A tryptophan juts from a short, oily helix of the target, with a proline and several aliphatic side chains around it. The protein is an acetyltransferase of the isoleucine patch superfamily from Bacillota, and the chain shown may be a single domain of it.

Target sequence: MNKMFRLLVQLYGDLRWLWLNGIVNKIPFWPIRWLFYIMCGMKIGKNSRIGIRTTIIYPKNIKIGSGVIINEDCYLDGRGGLDIGDNTSISIYSKIVTASHSKSSETFEYHSNKTHIGQNVWIGIGAIILDDSYIEDECVISAGSVFKGKSEKGYVYAGNPAVIVNERKLVKKYTLKRNSLII

The starting design is a 73-residue minibinder: MSEAEALLLAMAETLEEANNFSPDTPEYRELMREFVRAAVKFLGLDEDNVDELAERLVEVMKEYDDDDDDDDN

Computed backbone of the complex, before any changes:
């Protein structure tokens, strides 16, 4: 009985993942994607949007603030917990990871660690944010960069591994709005 | 037609019909409730929150439409 129950629960989770990322994330109307994401337990603030074809893993542990724009074809991994602060922009093809395996272990065991992205952060095209990352407010993670660790507020990071390359000097905090509609 | 297929069709039909009404109308709100009810049933979820989810969906629909209302005159 316990074996059969565990298999049924696992199958249900696999099927939910398949339709969420096989069908729902391809629906070209954000309000409908939003509804299904919320019904799966994701928390999403007002005036936020997640672009089409973005993969959502374990939405129950993902909290997205207000005015957040996540573009198309991103990867959002909630397995370790993922918080994204208000007015943050995540560009196309970016990947936010919260689970990994031990590279030094004989058993290659699975780990999951929370990732936090602050307010008014700009994640560039194709950037990778690794598990156990804490990105402070007003940072930029430049296109194609691989970031892990804790950032300093208001700096621009670039490279693999991503390091400070400039100060952002954000003159005024902004509130993001959709001024050009991308599905 | 399976029940799942009927629910998907109901969701598509209610959404398409809603395009004929303003979000401020009772007709639109009722269609959003019907849409949400079908979606909740499709997922096998509890129907206790349909009215709340539908009201939130109406707000998200309004937000979605706002970006083309700017003063680009």
């Amino acid at each position: 009985m316990n074996k059969m129950f565990r298999l049924l629960v696992q199958l249900y989770g696999d099927l939910r993942w398949l339709w969420l990322n096989g069908i729902v994330n391809k629906i070209p109307f954000w309000p409908i994607r939003w509804l299904f994401y919320i019904m799966c337990g994701m928390k999403i603030g007002k005036n936020s949007r997640i672009g089409i074809r973005t993969t959502i893993i374990y939405p129950k542990n993902i909290k997205i603030g207000s005015g957040v724009i996540i573009n198309e074809d991103c990867y959002l991994d909630g397995r370790g917990g993922l918080d994204i602060g208000d007015n943050t922009s995540i560009s196309i093809y970016s990947k936010i990871v919260t689970a990994s395996h031990s590279k030094s272990s004989e058993t290659f065991e699975y780990h999951s660690n929370k990732t936090h992205i602050g307010q008014n952060v700009w994640i560039g095209i194709g950037a990778i944010i690794l598990d156990d990352s804490y990105i402070e407010d007003e940072c930029v993670i430049s296109a194609g960069s691989v970031f892990k660790g804790k950032s300093e507020k208001g700096y621009v990071y670039a490279g693999n591994p991503a390091v400070i390359v400039n100060e952002r000097k954000l003159v005024k905090k902004y509130t993001l709005k959709r001024n050009s509609l991308i599905i | 037609m399976s029940e799942a297929e009927a629910l998907l069709l109901a969701m598509a039909e209610t959404l398409e019909e809603a395009n004929n009404f303003s979000p401020d109308t009772p007709e639109y709100r009722e269609l959003m409730r019907e849409f949400v009810r079908a979606a909740v049933k499709f997922l096998g979820l509890d129907e206790d929150n349909v009215d709340e989810l539908a009201e939130r969906l109406v707000e998200v629909m309004k937000e979605y439409d706002d970006d083309d209302d700017d003063d680009d005159n």

All structures and outcomes here come from computational prediction, with nothing measured.

In the starting model, binder helix 3 lies against that tryptophan, W34, and the target's P31, then runs on toward target N47 and R178. Helix 2 covers target W19, I32, L35, F36 and M39, and helix 1 reaches I32. Each variant is made from, and compared with, the best design so far, called the incumbent.

Carrying A39G and L43I, the modelled complex appears less stable than the starting design. Both positions lie on binder helix 2, where A39 rests against target F36 and M39, and L43 meets the same residues along with W19. Glycine removes a methyl group and tends to loosen a helix, while isoleucine crowds its bulk near the backbone. Either could matter, but the variant cannot be placed reliably on the target, so its contacts are unknown. Neither swap is kept.

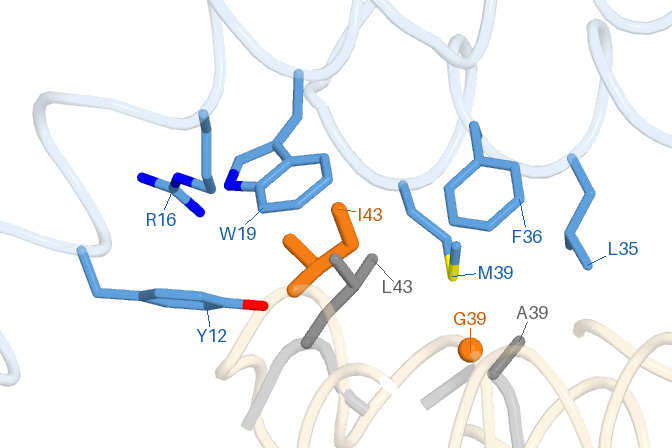
Binder swaps A39G and L43I, with old side chains in gray, new ones in orange, and target residues including W19, F36 and M39 in blue. Only one of the repeated predictions is pictured each time, with dashes for its possible hydrogen bonds; a bond that most other predictions lack is treated as absent in the text.

Following F35Y and E63R, the binder is predicted to hold the target far less tightly. F35 on helix 2 sits against target I32 and L35, while E63 on helix 3 hydrogen-bonds to the backbone of target N47. Tyrosine brings a hydroxyl to a greasy contact, and arginine reverses a charge near target K46 and R178. With no dependable pose, and both changes made together, the cause stays open.

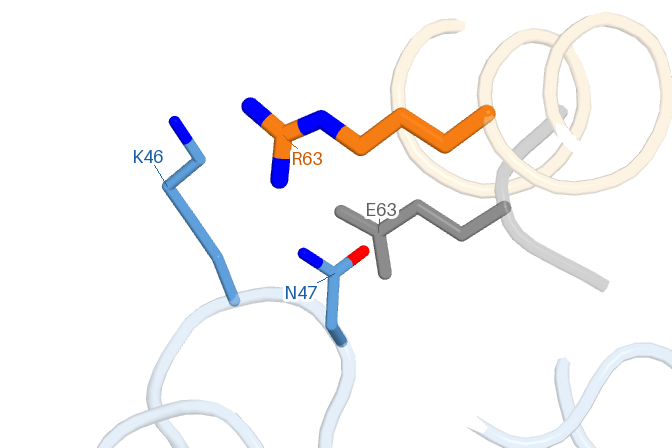
The binder's E63R swap beside target K46 and N47.

Given F35E and E63Q, binding is expected to diminish. Glutamate puts a charge where the binder's ring met target I32 and L35, an arrangement that is usually costly. Glutamine keeps the length of E63 and can still form hydrogen bonds, but is neutral. Again the model settles on no trustworthy arrangement, and the starting design stands.

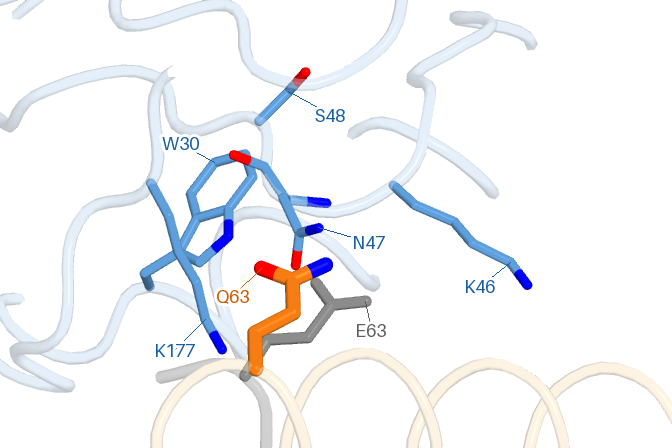
The binder's E63Q swap with target W30, K46, N47 and S48.

With L15V alone, the computed complex appears less stable than the incumbent. L15 is helix 1's foothold on target I32. Valine is shorter and less suited to a helix, so it may weaken that foothold, although the pose is too uncertain to show how. Leucine stays.

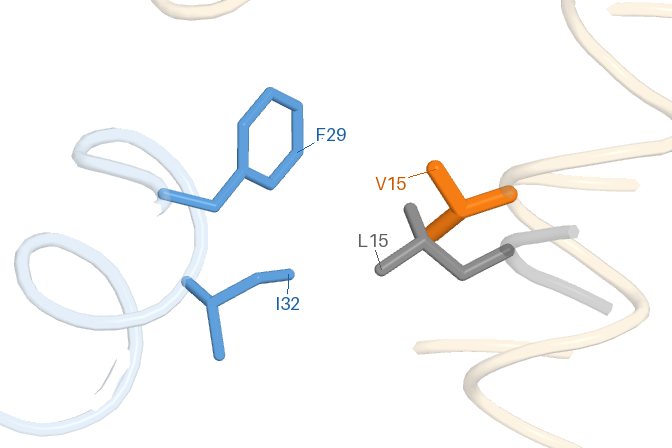
The binder's L15V swap near target F29 and I32.

Following L43M, the binder is predicted to grip the target far more tightly. Leucine at this end of helix 2 touched target W19, F36 and M39. Methionine keeps the aromatic partners, gives up M39 in this model, and gains a hydrogen bond from its backbone to target Y12. Its flexible, unbranched chain suits aromatic surfaces and plausibly lets the backbone settle within bonding distance. This variant becomes the incumbent.

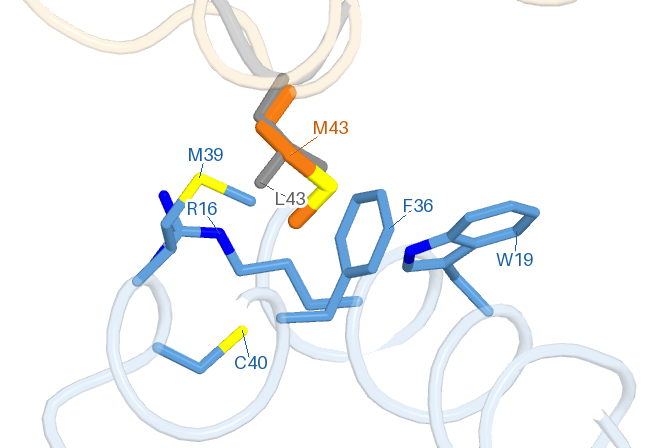
The binder's L43M swap among target R16, W19, F36 and M39.

Given L15V on this new background, the model expects diminished binding. Binder L15 now spans target F29 and I32, whereas valine reaches only F29. The binder's M11 picks up I32 and F36, apparently without making up the difference. The reach of leucine seems to matter here, and the swap is dropped.

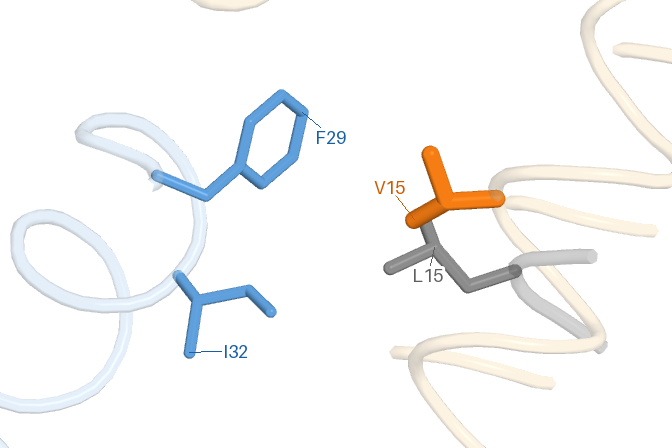
The L15V swap in the M43 binder, with target F29 and I32.

Carrying R56Q, the predicted complex appears about as stable as the incumbent. Arginine and glutamine at this helix 3 position both lie against target W34. Each has a stretch of methylene groups that can rest on an indole ring, which suggests that the positive charge is dispensable. The incumbent retains R56.

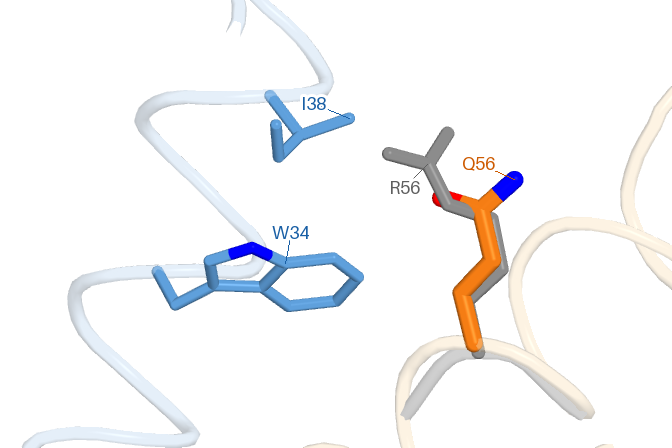
The binder's R56Q swap beside target W34 and I38.

Following A18S and D67L, the binder is expected to bind less tightly. Neither alanine nor serine at position 18, on helix 1, makes a lasting contact with the target. On helix 3, D67 only grazes target N179, while leucine leans on R178, and binder Y64 loses target R49. Serine favors a helix less than alanine does, so the cost could lie within the binder, but this pair alone cannot assign it. Both swaps are set aside.

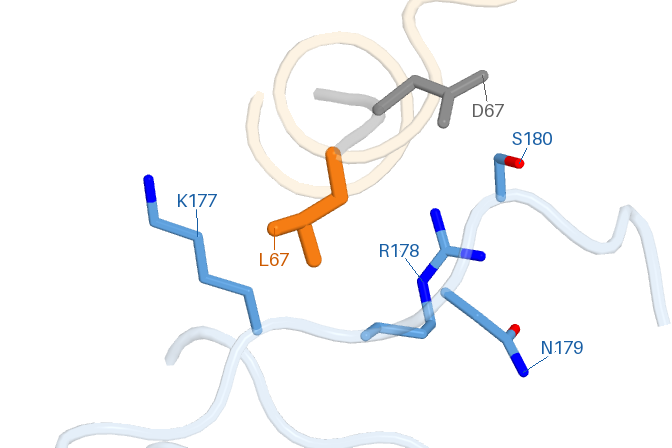
The binder's D67L swap with target K177, R178, N179 and S180.

Given D67L by itself, predicted binding is essentially unaltered. Leucine again meets target R178, and binder Y64 again parts from R49, so that exchange appears roughly neutral. The comparison points to A18S as the source of the preceding loss, at least alongside L67, perhaps through helix stability. The incumbent is unchanged.

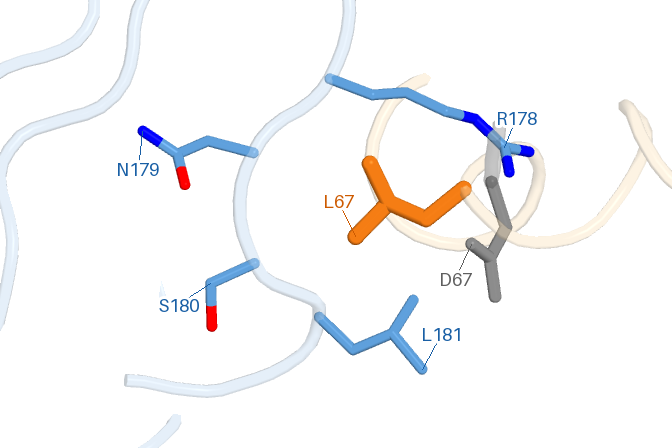
The binder's D67L swap with target R178, N179, S180 and L181.

Carrying F35M and D70G, the modelled complex appears more stable than the incumbent. Methionine on helix 2 keeps the contact with target I32 but lets go of L35. Meanwhile helix 1 engages more broadly, with A4 meeting target W19 and M11 meeting I32 and F36. Replacing a rigid ring with a pliable chain may make room for this. Position 70, in the binder's tail, has no steady partner before or after, but neither swap is tested alone, so the gain belongs to the pair. Both are carried forward with M43.

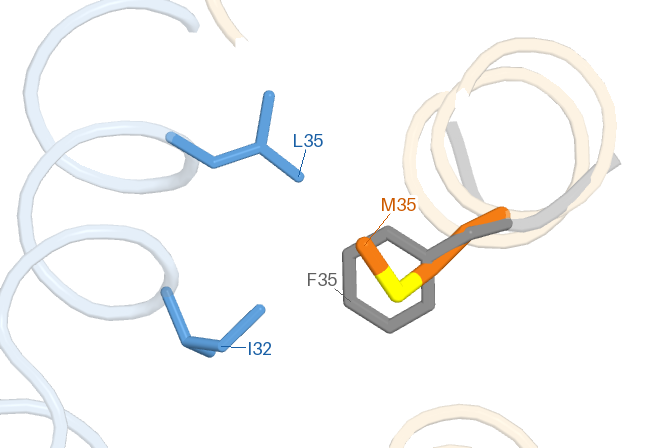
The binder's F35M swap next to target I32 and L35.

Following L8E and D72T, the binder is predicted to bind much more weakly. L8 on helix 1 lies against target W19, whereas glutamate leaves that ring and merely brushes I27. Binder A4 also loses W19, and target R178 passes from binder D67 to Y64. Tail position 72 forms no stable contact either way. A charge on the nonpolar face of helix 1 is the likelier cause, though it is not isolated, and the pair is discarded.

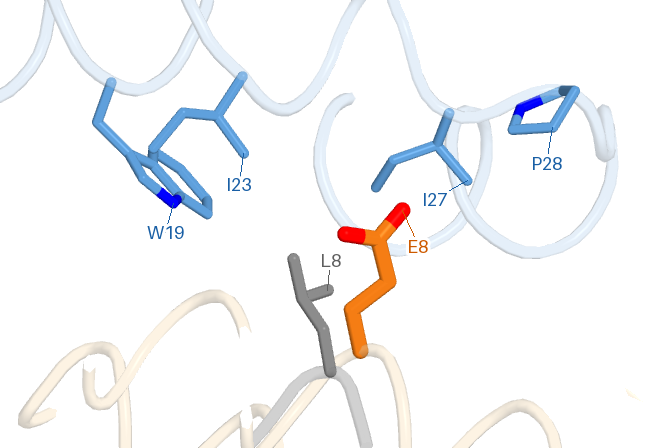
The binder's L8E swap near target W19, I23 and I27.

Given M43I and M61V, the model anticipates reduced binding. In the current incumbent, M43 nestles among target R16, W19, F36 and M39 and bonds through its backbone to Y12. Isoleucine retains only W19 and F36. On helix 3, M61 covers target F29 and P31, but valine reaches only P31, and binder D67 also loses R178. Each swap trades a long chain for a shorter, beta-branched one, and lost reach at either site could explain the result. Both methionines remain.

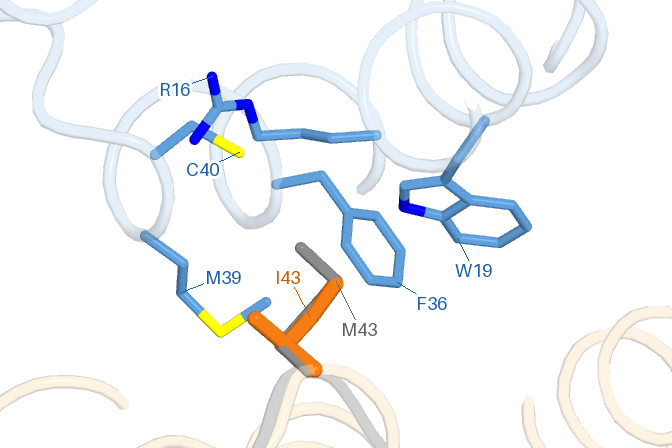
The binder's M43I swap among target R16, W19, F36 and M39.

With V40L and E63D, the computed complex appears far less stable than the incumbent. Leucine on helix 2 turns a glancing contact with target M39 into a full one, but binder M43 loses that residue, while A39 gains target L35. Aspartate, a methylene shorter than glutamate, forfeits the hydrogen bond to target N47 and only skims K46 and N47. Crowding near M43, the missing bond, or both may be responsible. Neither swap is adopted.

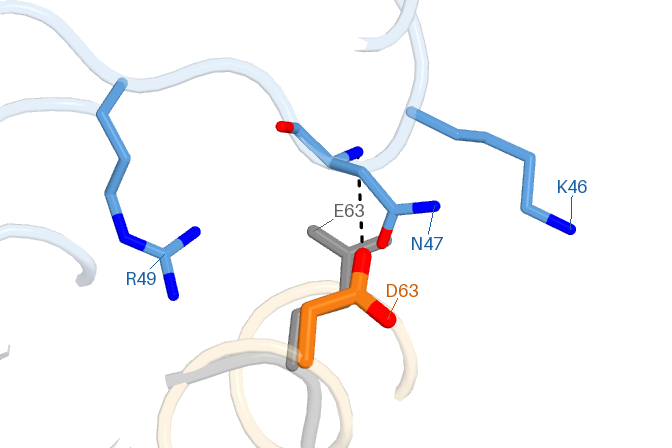
The binder's E63D swap with target K46, N47 and R49.

Following L7D and R56L, predicted binding is far weaker. L7 on helix 1 lightly touches target F36, and aspartate makes no consistent contact. Leucine at 56 still rests on target W34, yet the whole binder shifts. Its M61 and Y64 leave target F29, and D67 leaves R178. In exchange, binder A39 meets L35, F42 meets F36, and Y64 hydrogen-bonds to target W30. The local contacts do not reveal which swap drives the movement, and the incumbent holds.

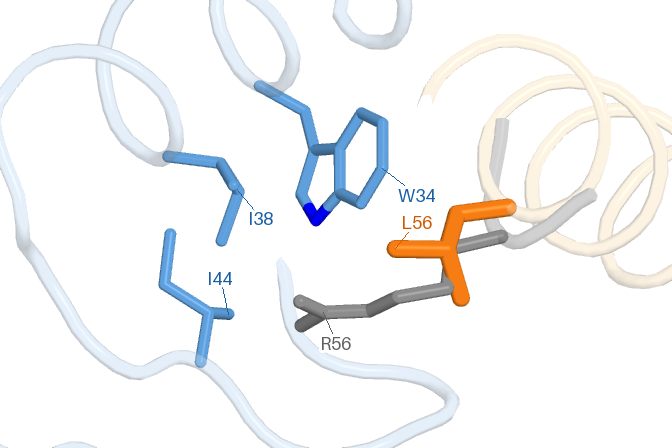
The binder's R56L swap beside target W34, I38 and I44.

Given V40L and E63L, the model expects greatly diminished binding. Binder L40 again takes up target M39 as M43 loses it. Leucine at 63 still touches target N47, but its side chain cannot hydrogen-bond. Elsewhere, binder L8 gains target I27 and D67 loses R178. Both V40L variants thus disturb M43 and remove the bond to N47, so the two explanations cannot be separated. This pair is also dropped.

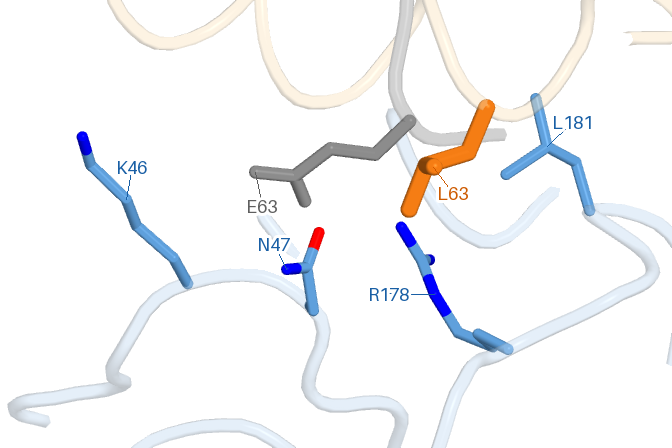
The binder's E63L swap with target K46, N47, R178 and L181.

Carrying M11W, the predicted complex appears much less stable than the incumbent. Methionine on helix 1 fits against target I32 and F36, and tryptophan adds L35 to these. Its neighbors, however, are displaced: binder L15 and M35 both lose target I32, and M43 loses M39. The bulky ring probably acts as a wedge, enlarging its own footprint while spoiling the surrounding fit. M11 is retained.

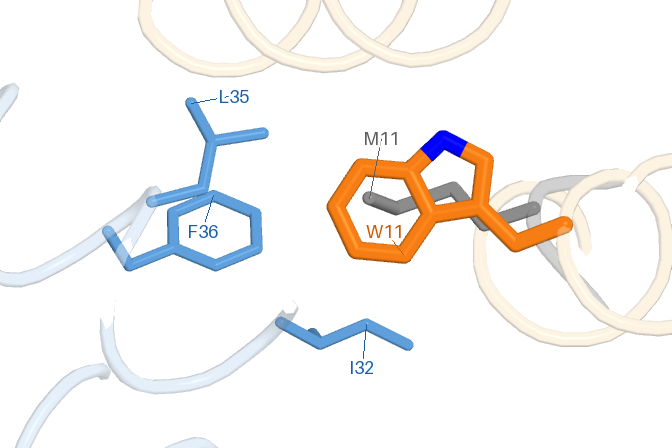
The binder's M11W swap against target I32, L35 and F36.

Following R56Q, now alongside M35 and G70, the binder is expected to bind about as tightly as the incumbent. Glutamine again preserves the contact with target W34, supporting the inference that this position needs no charge. With no clear gain, arginine stays.

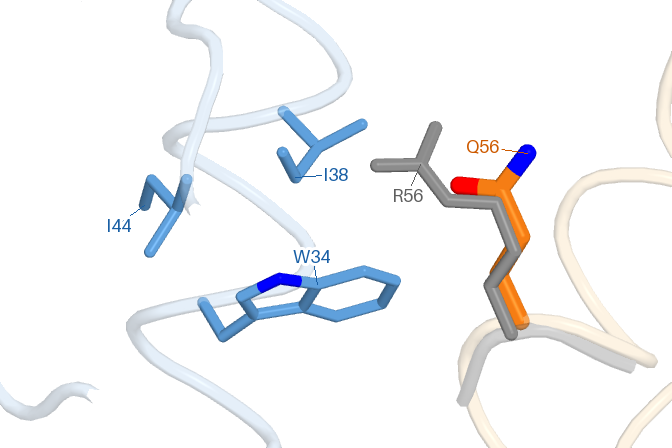
The binder's R56Q swap with target W34, I38 and I44.

The best design overall carries F35M, L43M and D70G: MSEAEALLLAMAETLEEANNFSPDTPEYRELMREMVRAAVKFMGLDEDNVDELAERLVEVMKEYDDDDDGDDN

Its interface is modelled with confidence, and its predicted binding is far better than that of the starting design.

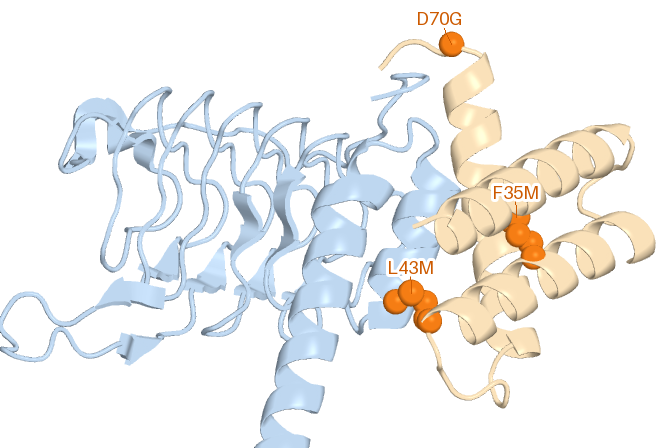
The whole final complex, with the target in pale blue, the binder in pale orange, and side chains that differ from the start as orange spheres.

The predictions favor a binder that covers this target's oily helices with closely fitted nonpolar side chains. The clearest preference is for methionine at binder position 43, lying against target W19 and F36 with its backbone bonded to Y12. On helix 1, leucine at 15 and methionine at 11 cover target F29, I32 and F36, and fare better than a shorter valine and a bulkier tryptophan, respectively. Paired swaps give more tentative support to leucine at 8, methionine at 35 and 61, alanine at 39 and valine at 40.

Along binder helix 3, the favored design sets L53, L57 and V60 around target W34 and Y64 against F29, W30 and P31, although these positions are never varied. Glutamate at 63 has the length and chemistry to bond to target N47, and every variant that replaces it fares worse, always with a second swap present. There is latitude for glutamine at 56 and leucine at 67. The predictions discourage charge on the nonpolar face, short beta-branched residues where reach is needed, and added bulk that wins a contact at its neighbors' expense.